Fitting an antibody to a Rikenellaceae thioesterase

How does a protein hold on to a surface that is partly greasy and partly charged? On this thioesterase from Rikenellaceae, isoleucines lie among arginines, histidines and acidic residues, spread over strands and loops. A binder has to cover the hydrocarbon without stranding the polar groups beside it.

Here is the target: MGKYIESDIQIRFADADSLGHINNVNLQHYFDVGKMEFYEKVLGKTIDPDAESLILVSIHTNYHRQSRLHSQLVVRTWVEKIGNSSVTIFQHLIDRADGGINADCRSVAVGYDFLRQESFPLKKAWRAKMEEYLRQE

And here is the starting antibody Fv: VH: EVKLLESGGGLVQPGGSLKLSCAASGFDITGFIMNWVRQAPGKGLEWIGEIYVALGTANYTPSLKDKFIISRDNAKNTLYLQMIKVRSEDTALYYCVRLNSLLYALDSWGQGTLVTVSA VL: QAVVTQESALTTSPGETVTLTCRSSTGAITDGHYANWVQEKPDHLFTGLIGGTSNRVPGVPARFSGSLIGDKAALTITGAQTEDEAIYFCALFYNNHWVFGGGTKLTVL

This is the structural model for those sequences.
């Protein structure tokens, strides 16, 4: 328990406005990078991408301080809660330069079957792997 | 250079109230989880609580949550500890402490401010 | 409430390797407890050494390292120096709060 996936963020010139501040919409993209790496590294081949996925049903983001073009950003991804058909993902956007938090994100995702177009209870294999990443807060 | 300077300690009577301050310099507290820790004379360390400075949300040691209120003023780069209905066991040095969220480390400590509770 | 237990005192000599340990009353310590090590020198001068089990704070000498050993968190000082004589506190994170151990007085003779 307490493991996390850390994802380095490559900031693109186009992510920033003329003052060098990163738009909040682009911060959401960075959190999505973290989720994609989490699914790949933690769930791996247990997901059939043609038939099933974990689909976001809600996102809540708090912006703590501004991120800039020269920021050294990482996304740290945990599991906050494992429900029957859902998982709550928790993430920090951290600046390596000082170890401060620029933003946090809570997301709820559900197991979804594309052919049946309905949610399904989380697979035992998914639950077992995600439990290692369950946040201790 | 990161610095934390606590102030507002002193003599207080049992049942009284006191508000401690922690002035931060060399960094903006807004991006950080800030902590209060105390050390009674001849004793070890006791964590009082934390605050997510940007959000204003606080967590406390369960046995202490009726005794303290942690707050901040982002514009003044200052953290506060309100002490409520103090008792003799609250006599201690009070420290503010920064959490580095990358390292998950209590990396920066102030020098403390002394609170003495006596009749 | 959880109790965090440390050796009350340890003695070592300059150049020796010494390991301080930290134990949780709730069971095995994991990376989710984010074990911290903090040094206290006279007069009440506190310095963060290690967080997140093994992450050294910038500026802390490389002779300090943190790890998990069995059910415990450990601080290892490889090649102890006389200035390492201090009290060392362990702190563990439990859901939403930290608990400090009682501290280990390290003597370097």
């Amino acid at each position: 328990m307490g493991k996390y996936i850390e994802s380095d963020i490559q900031i693109r010139f186009a992510d920033a406005d003329s003052l060098g501040h990163i738009n909040n919409v682009n911060l959401q993209h960075y959190f999505d990078v973290g989720k994609m790496e989490f699914y790949e590294k933690v769930l791996g081949k247990t997901i059939d991408p043609d038939a099933e996925s974990l689909i976001l049903v809600s996102i809540h983001t708090n912006y703590h301080r501004q991120s800039r073009l020269h920021s050294q950003l990482v996304v740290r991804t945990w599991v906050e809660k494992i429900g029957n058909s859902s998982v709550t993902i928790f993430q920090h956007l951290i600046d390596r330069a000082d170890g401060g938090i620029n933003a946090d994100c809570r997301s709820v995702a559900v197991g979804y079957d594309f052919l049946r177009q309905e949610s399904f209870p989380l697979k035992k294999a998914w639950r077992a792997k995600m439990e290692e990443y369950l946040r201790q807060e | 250079e990161v610095k934390l300077l606590e102030s507002g300690g002193g003599l207080v009577q049992p049942g009284g109230s006191l508000k401690l301050s922690c002035a931060a310099s060399g960094f903006d507290i807004t991006g950080f989880i800030m902590n209060w820790v105390r050390q009674a004379p001849g004793k070890g360390l006791e964590w009082i609580g934390e605050i997510y400075v940007a959000l204003g949300t606080a967590n406390y040691t369960p046995s202490l949550k009726d005794k303290f209120i942690i707050s901040r003023d982002n514009a003044k780069n200052t953290l506060y500890l309100q002490m409520i209905k103090v008792r003799s066991e609250d006599t201690a040095l009070y420290y503010c402490v920064r959490l580095n969220s990358l390292l998950y480390a209590l990396d920066s400590w102030g020098q403390g401010t002394l609170v003495t509770v006596s009749a | 409430q959880a109790v965090v237990t440390q050796e009350s005192a340890l003695t070592t000599s300059p150049g020796e390797t010494v390991t301080l340990t930290c134990r949780s009353s709730t069971g095995a310590i994991t990376d989710g407890h984010y074990a911290n090590w903090v040094q206290e020198k006279p007069d009440h001068l506190f310095t963060g050494l290690i967080g997140g089990t093994s992450n050294r704070v910038p500026g802390v000498p490389a002779r300090f390292s943190g790890s998990l050993i069995g059910d415990k968190a450990a601080l290892t000082i490889t090649g102890a120096q006389t200035e390492d004589e201090a009290i060392y506190f362990c702190a563990l994170f439990y859901n939403n709060h930290w608990v400090f151990g009682g501290g280990t007085k390290l003597t370097v003779l």

Numbering runs sequentially along each chain. Every structure and binding effect that follows is computed, with nothing measured. Each design is made from, and compared with, the best so far, which we call the baseline.

We begin with aspartate in place of heavy-chain Gly31 and valine in place of heavy-chain Leu55. The modelled interface deteriorates sharply, and no reliable pose emerges. In the baseline, the glycine makes a backbone hydrogen bond with target Ile101, and the leucine rests on target Asn62 and His64. Either loss could matter.

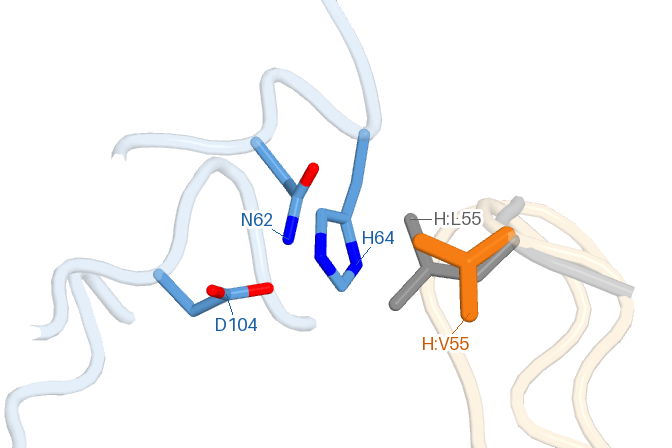
Valine in place of heavy-chain Leu55, overlaid on the baseline pose near target Asn62, His64 and Asp104, with the old side chain gray, the new one orange and the target's residues blue. Dashes in these pictures mark polar contacts in a single prediction; the description keeps to bonds found in a majority of the models.

Next come histidine in place of heavy-chain Ala54 and glutamate in place of heavy-chain Leu102. This design falls far behind in the prediction. Histidine still touches target His64, while glutamate keeps the leucine's contacts with target Arg76, Ile94 and Arg96 and adds a salt bridge to Arg96. Perhaps that bridge cannot repay the cost of putting a charge against isoleucine.

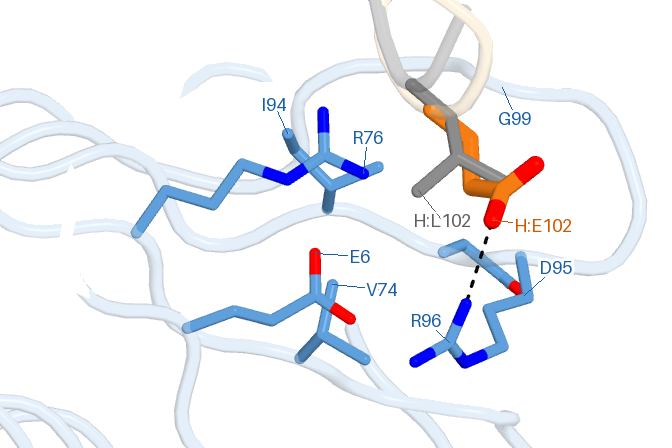
Glutamate in place of heavy-chain Leu102, with target Arg76, Ile94 and Arg96.

With glycine in place of heavy-chain Phe32 and arginine in place of heavy-chain Asn100, the prediction is much worse, and the placement becomes uncertain. The phenylalanine lay against target Asp98 and Gly100, a loop the asparagine only grazed. Removing the ring plausibly takes away a supporting surface, though arginine may also intrude.

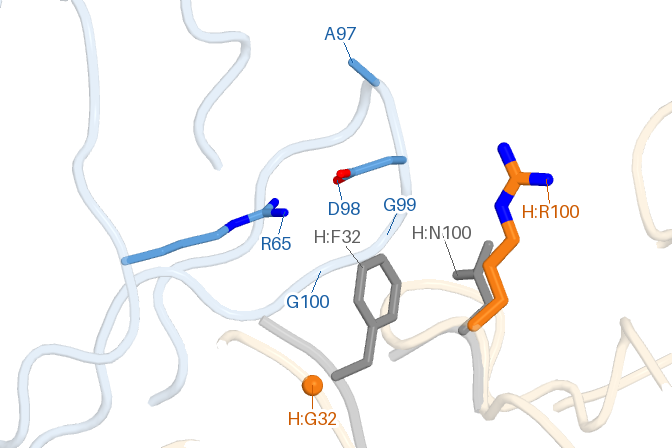
Glycine in place of heavy-chain Phe32 and arginine in place of heavy-chain Asn100, overlaid on the baseline pose near target Asp98, Gly99 and Gly100.

Now take proline in place of heavy-chain Leu102 and lysine in place of light-chain Tyr34. The modelled interface deteriorates badly, leaving no trustworthy pose. The leucine's backbone bonded to target Arg76, and the tyrosine to target Trp78. Proline may distort its loop, while lysine exchanges a ring for a flexible charge.

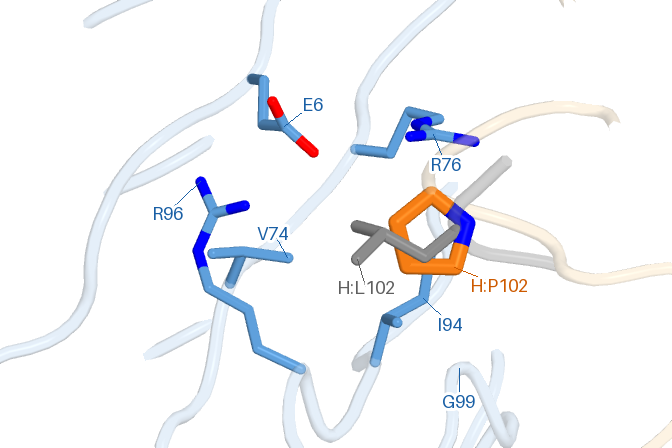
Proline in place of heavy-chain Leu102, with target Arg76, Ile94 and Arg96.

Asparagine in place of heavy-chain Gly31, together with tyrosine in place of heavy-chain Ile33, comes out ahead in the prediction. Asparagine preserves the backbone pairing with target Ile101, adds a side-chain bond to that backbone and touches target Arg65. Tyrosine covers Ile101 as isoleucine did, but also reaches target His92. Heavy-chain Tyr52 gains bonds to target His64 and Asp104, while light-chain Tyr34 releases Trp78. Both substitutions enter the baseline, sharing the credit.

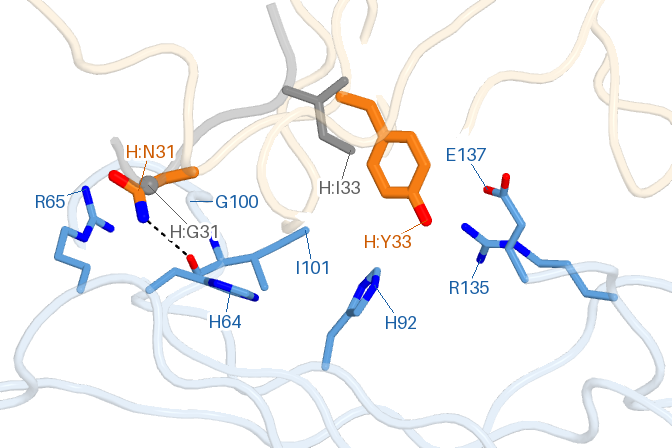
Asparagine in place of heavy-chain Gly31 and tyrosine in place of heavy-chain Ile33, with target Arg65, His92 and Ile101.

Consider aspartate in place of heavy-chain Ser101 and asparagine in place of light-chain Gly32. The design lands far behind, without a dependable pose. Serine sat against target Ile101, its backbone bonded to target Arg76 and Gly99; the glycine merely brushed the target's amino terminus. A carboxylate may be hard to bury in the serine's spot.

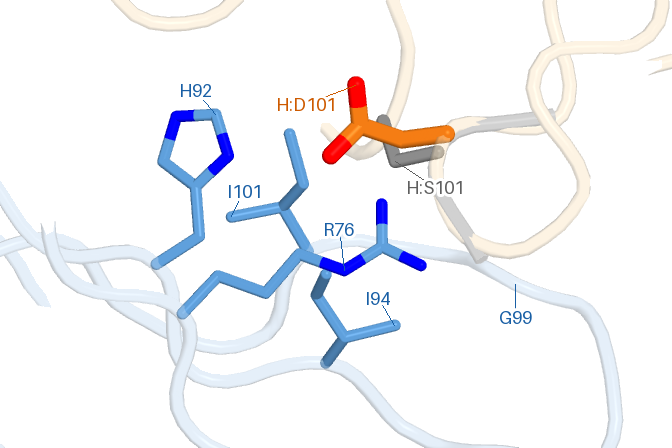
Aspartate in place of heavy-chain Ser101, with target Arg76, Gly99 and Ile101.

When we put valine in place of heavy-chain Leu55 and isoleucine in place of heavy-chain Thr57, the modelled interface deteriorates. The shorter valine only skims target Asn62, where leucine packed. Isoleucine, having no hydroxyl, gives up threonine's hydrogen bond to target Glu137.

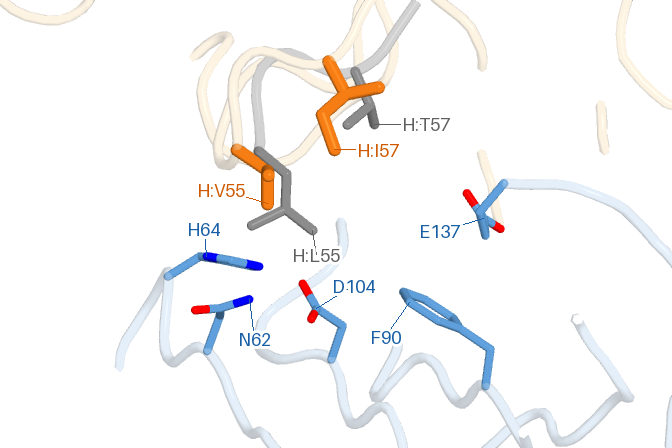
Valine in place of heavy-chain Leu55 and isoleucine in place of heavy-chain Thr57, with target Asn62, His64 and Glu137.

Isoleucine in place of heavy-chain Tyr52, with tyrosine in place of light-chain Phe93, trails by a wide margin in the prediction. Tyr52 bonded to target His64 and Asp104 and covered Ile101; isoleucine scarcely reaches His64. The new light-chain tyrosine loses phenylalanine's contact with target Arg135. Heavy-chain Asn31 and Tyr33 shed contacts too, suggesting that the disturbance spreads.

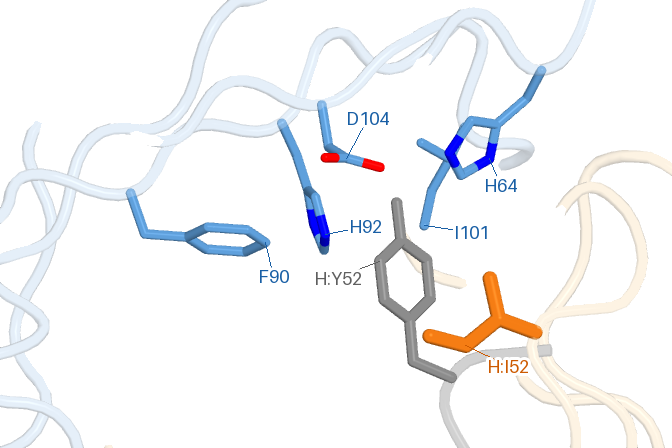
Isoleucine in place of heavy-chain Tyr52, with target His64, Ile101 and Asp104.

We turn to alanine in place of heavy-chain Leu55 and glutamine in place of heavy-chain Leu102. The modelled interface suffers greatly. Alanine loses touch with target Asn62. Glutamine holds on to target Arg76 and Arg96 but leaves Ile94, so both substitutions withdraw nonpolar packing.

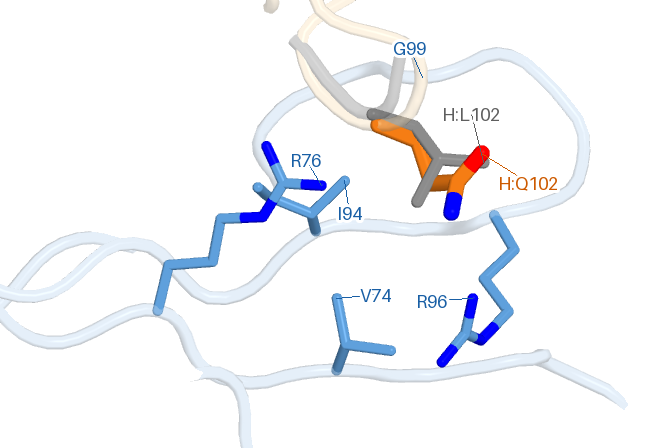
Glutamine in place of heavy-chain Leu102, with target Arg76, Ile94 and Arg96.

Glutamine in place of heavy-chain Tyr33 and histidine in place of heavy-chain Leu55 come out behind in the prediction. Histidine goes beyond leucine's packing, bonding to target Asn62 and Asp104 and touching Phe90. Glutamine, however, gives up tyrosine's cover of target His92 and Ile101. That loss may outweigh the new bonds.

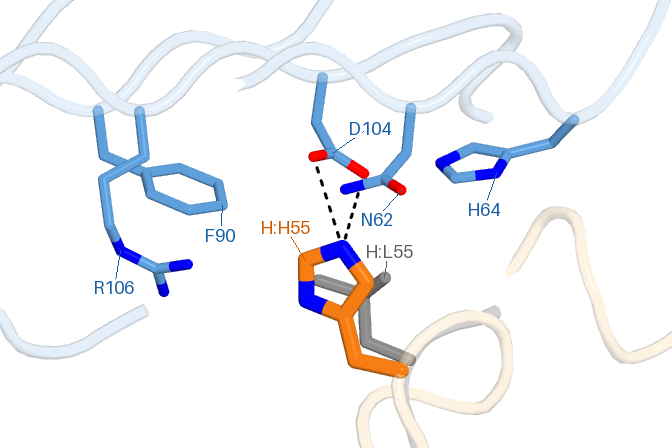
Histidine in place of heavy-chain Leu55, with target Asn62, Phe90 and Asp104.

What about threonine in place of heavy-chain Phe32 and arginine in place of heavy-chain Tyr33? The prediction worsens steeply, and no convincing pose is found. These neighboring rings covered target Gly100, His92 and Ile101, and a small alcohol and a long cation probably cannot supply the same flat surfaces.

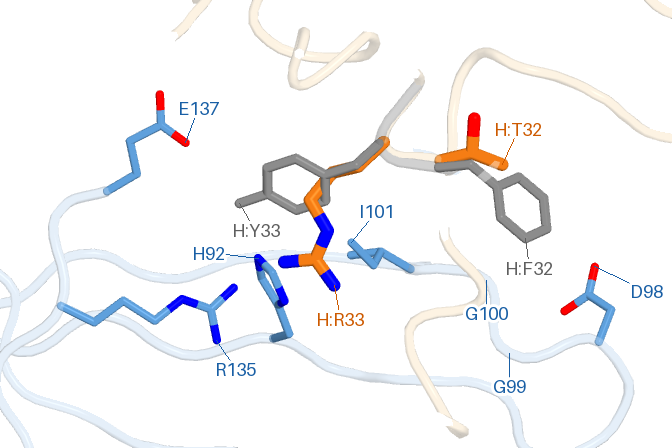
Threonine in place of heavy-chain Phe32 and arginine in place of heavy-chain Tyr33, overlaid on the baseline pose near target His92, Gly100 and Ile101.

With tyrosine in place of heavy-chain Leu102 and phenylalanine in place of light-chain Tyr34, the modelled interface improves. The tyrosine keeps the backbone bond to target Arg76 and, though it leaves Ile94, lies against Val74, Arg76 and Arg96. A broad ring may suit this mixture of hydrocarbon and arginine. Phenylalanine forfeits a bond to the backbone of target Gly2 but packs against Gly2 and Tyr4, and light-chain Gly32 now bonds to Gly2. The pair is carried forward.

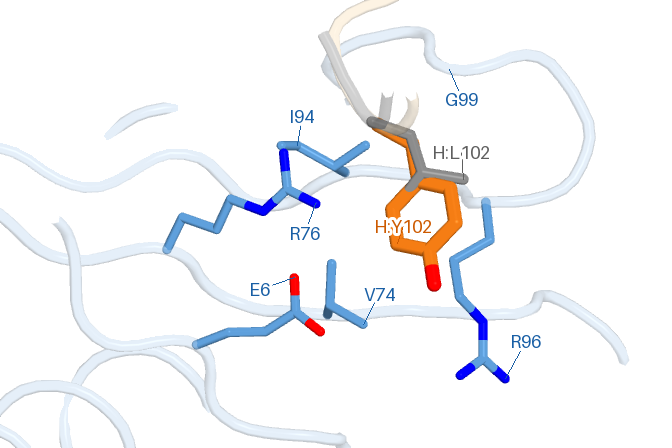
Tyrosine in place of heavy-chain Leu102, with target Val74, Arg76 and Arg96.

Then we have histidine in place of light-chain Phe34 and leucine in place of light-chain Asn96. This design moves ahead in the prediction. Histidine retains the packing on target Gly2 and Tyr4 and restores a hydrogen bond to Gly2's backbone. Where asparagine hardly met target Gln136, leucine lies along Arg135, Gln136 and Glu137. Either could drive the gain, and both join the baseline.

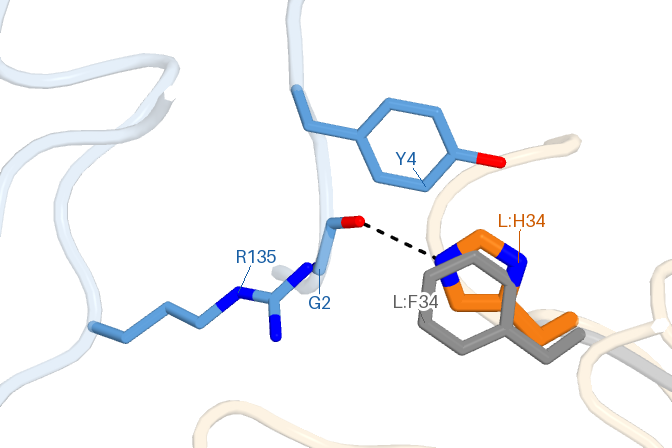
Histidine in place of light-chain Phe34, with target Gly2, Tyr4 and Arg135.

Leucine in place of heavy-chain Phe32, alongside arginine in place of heavy-chain Tyr52, sets the modelled interface far back. Leucine only brushes the target's Asp98 to Gly100 loop, where the ring lay. Arginine forms a salt bridge with target Asp104 but abandons His64 and Ile101. The charge pair apparently cannot offset these losses.

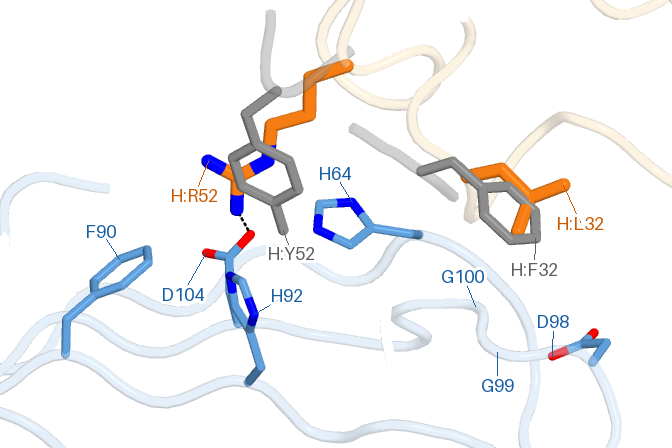
Leucine in place of heavy-chain Phe32 and arginine in place of heavy-chain Tyr52, with target His64, Asp98, Gly100 and Asp104.

For serine in place of heavy-chain Phe32 and lysine in place of heavy-chain Tyr52, the prediction is far poorer. Serine makes no lasting contact with the target loop. Lysine turns from target His64 and Asp104 to a salt bridge with Glu137, and heavy-chain Asn31 loses its side-chain bond to Ile101. Again, the missing rings seem to count for more.

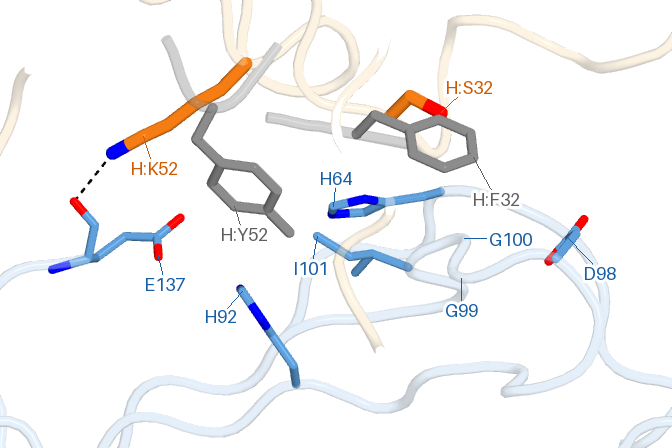
Serine in place of heavy-chain Phe32 and lysine in place of heavy-chain Tyr52, with target His64, Gly100, Asp104 and Glu137.

Histidine in place of heavy-chain Tyr33 and histidine in place of heavy-chain Tyr102 come out far behind in the prediction. The former scarcely meets target His92 and Ile101; the latter keeps target Arg76 and Arg96 but loses Val74. Aromaticity alone seems insufficient when the ring is smaller and more polar.

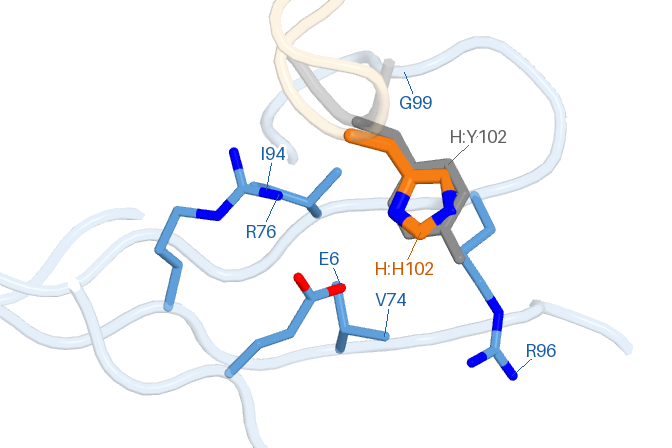
Histidine in place of heavy-chain Tyr102, with target Val74, Arg76 and Arg96.

The best design therefore carries heavy-chain Asn31, Tyr33 and Tyr102 with light-chain His34 and Leu96. It has a confidently modelled interface and is far ahead of the start in the prediction.

Its sequence is: VH: EVKLLESGGGLVQPGGSLKLSCAASGFDITNFYMNWVRQAPGKGLEWIGEIYVALGTANYTPSLKDKFIISRDNAKNTLYLQMIKVRSEDTALYYCVRLNSYLYALDSWGQGTLVTVSA VL: QAVVTQESALTTSPGETVTLTCRSSTGAITDGHHANWVQEKPDHLFTGLIGGTSNRVPGVPARFSGSLIGDKAALTITGAQTEDEAIYFCALFYNLHWVFGGGTKLTVL

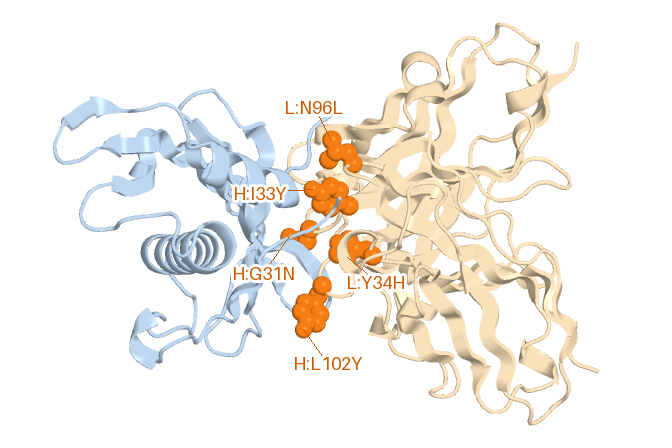
The whole final complex, with the target pale blue, the binder pale orange and side chains that differ from the start as orange spheres.

So what does this target want? Since substitutions came in pairs, individual preferences remain inferences. The predictions favor large heavy-chain rings: Phe32 over the target's Asp98 to Gly100 loop, Tyr33 on target His92 and Ile101, Tyr52 bonding to target His64 and Asp104, and Tyr102 against target Val74 and Arg96. Around these, they favor neutral heavy-chain Asn31 and small Ser101, which bond to the target's backbone, and the reach of Leu55 toward target Asn62.

On the light chain, the predictions favor a ring at position 34 against target Gly2 and Tyr4, perhaps best one that can also hydrogen-bond, and a leucine at 96 along target Arg135 to Glu137. They disfavor shrinking the heavy-chain rings or trading packing for charge: every design that introduced a charged side chain fell far behind, even when a salt bridge formed.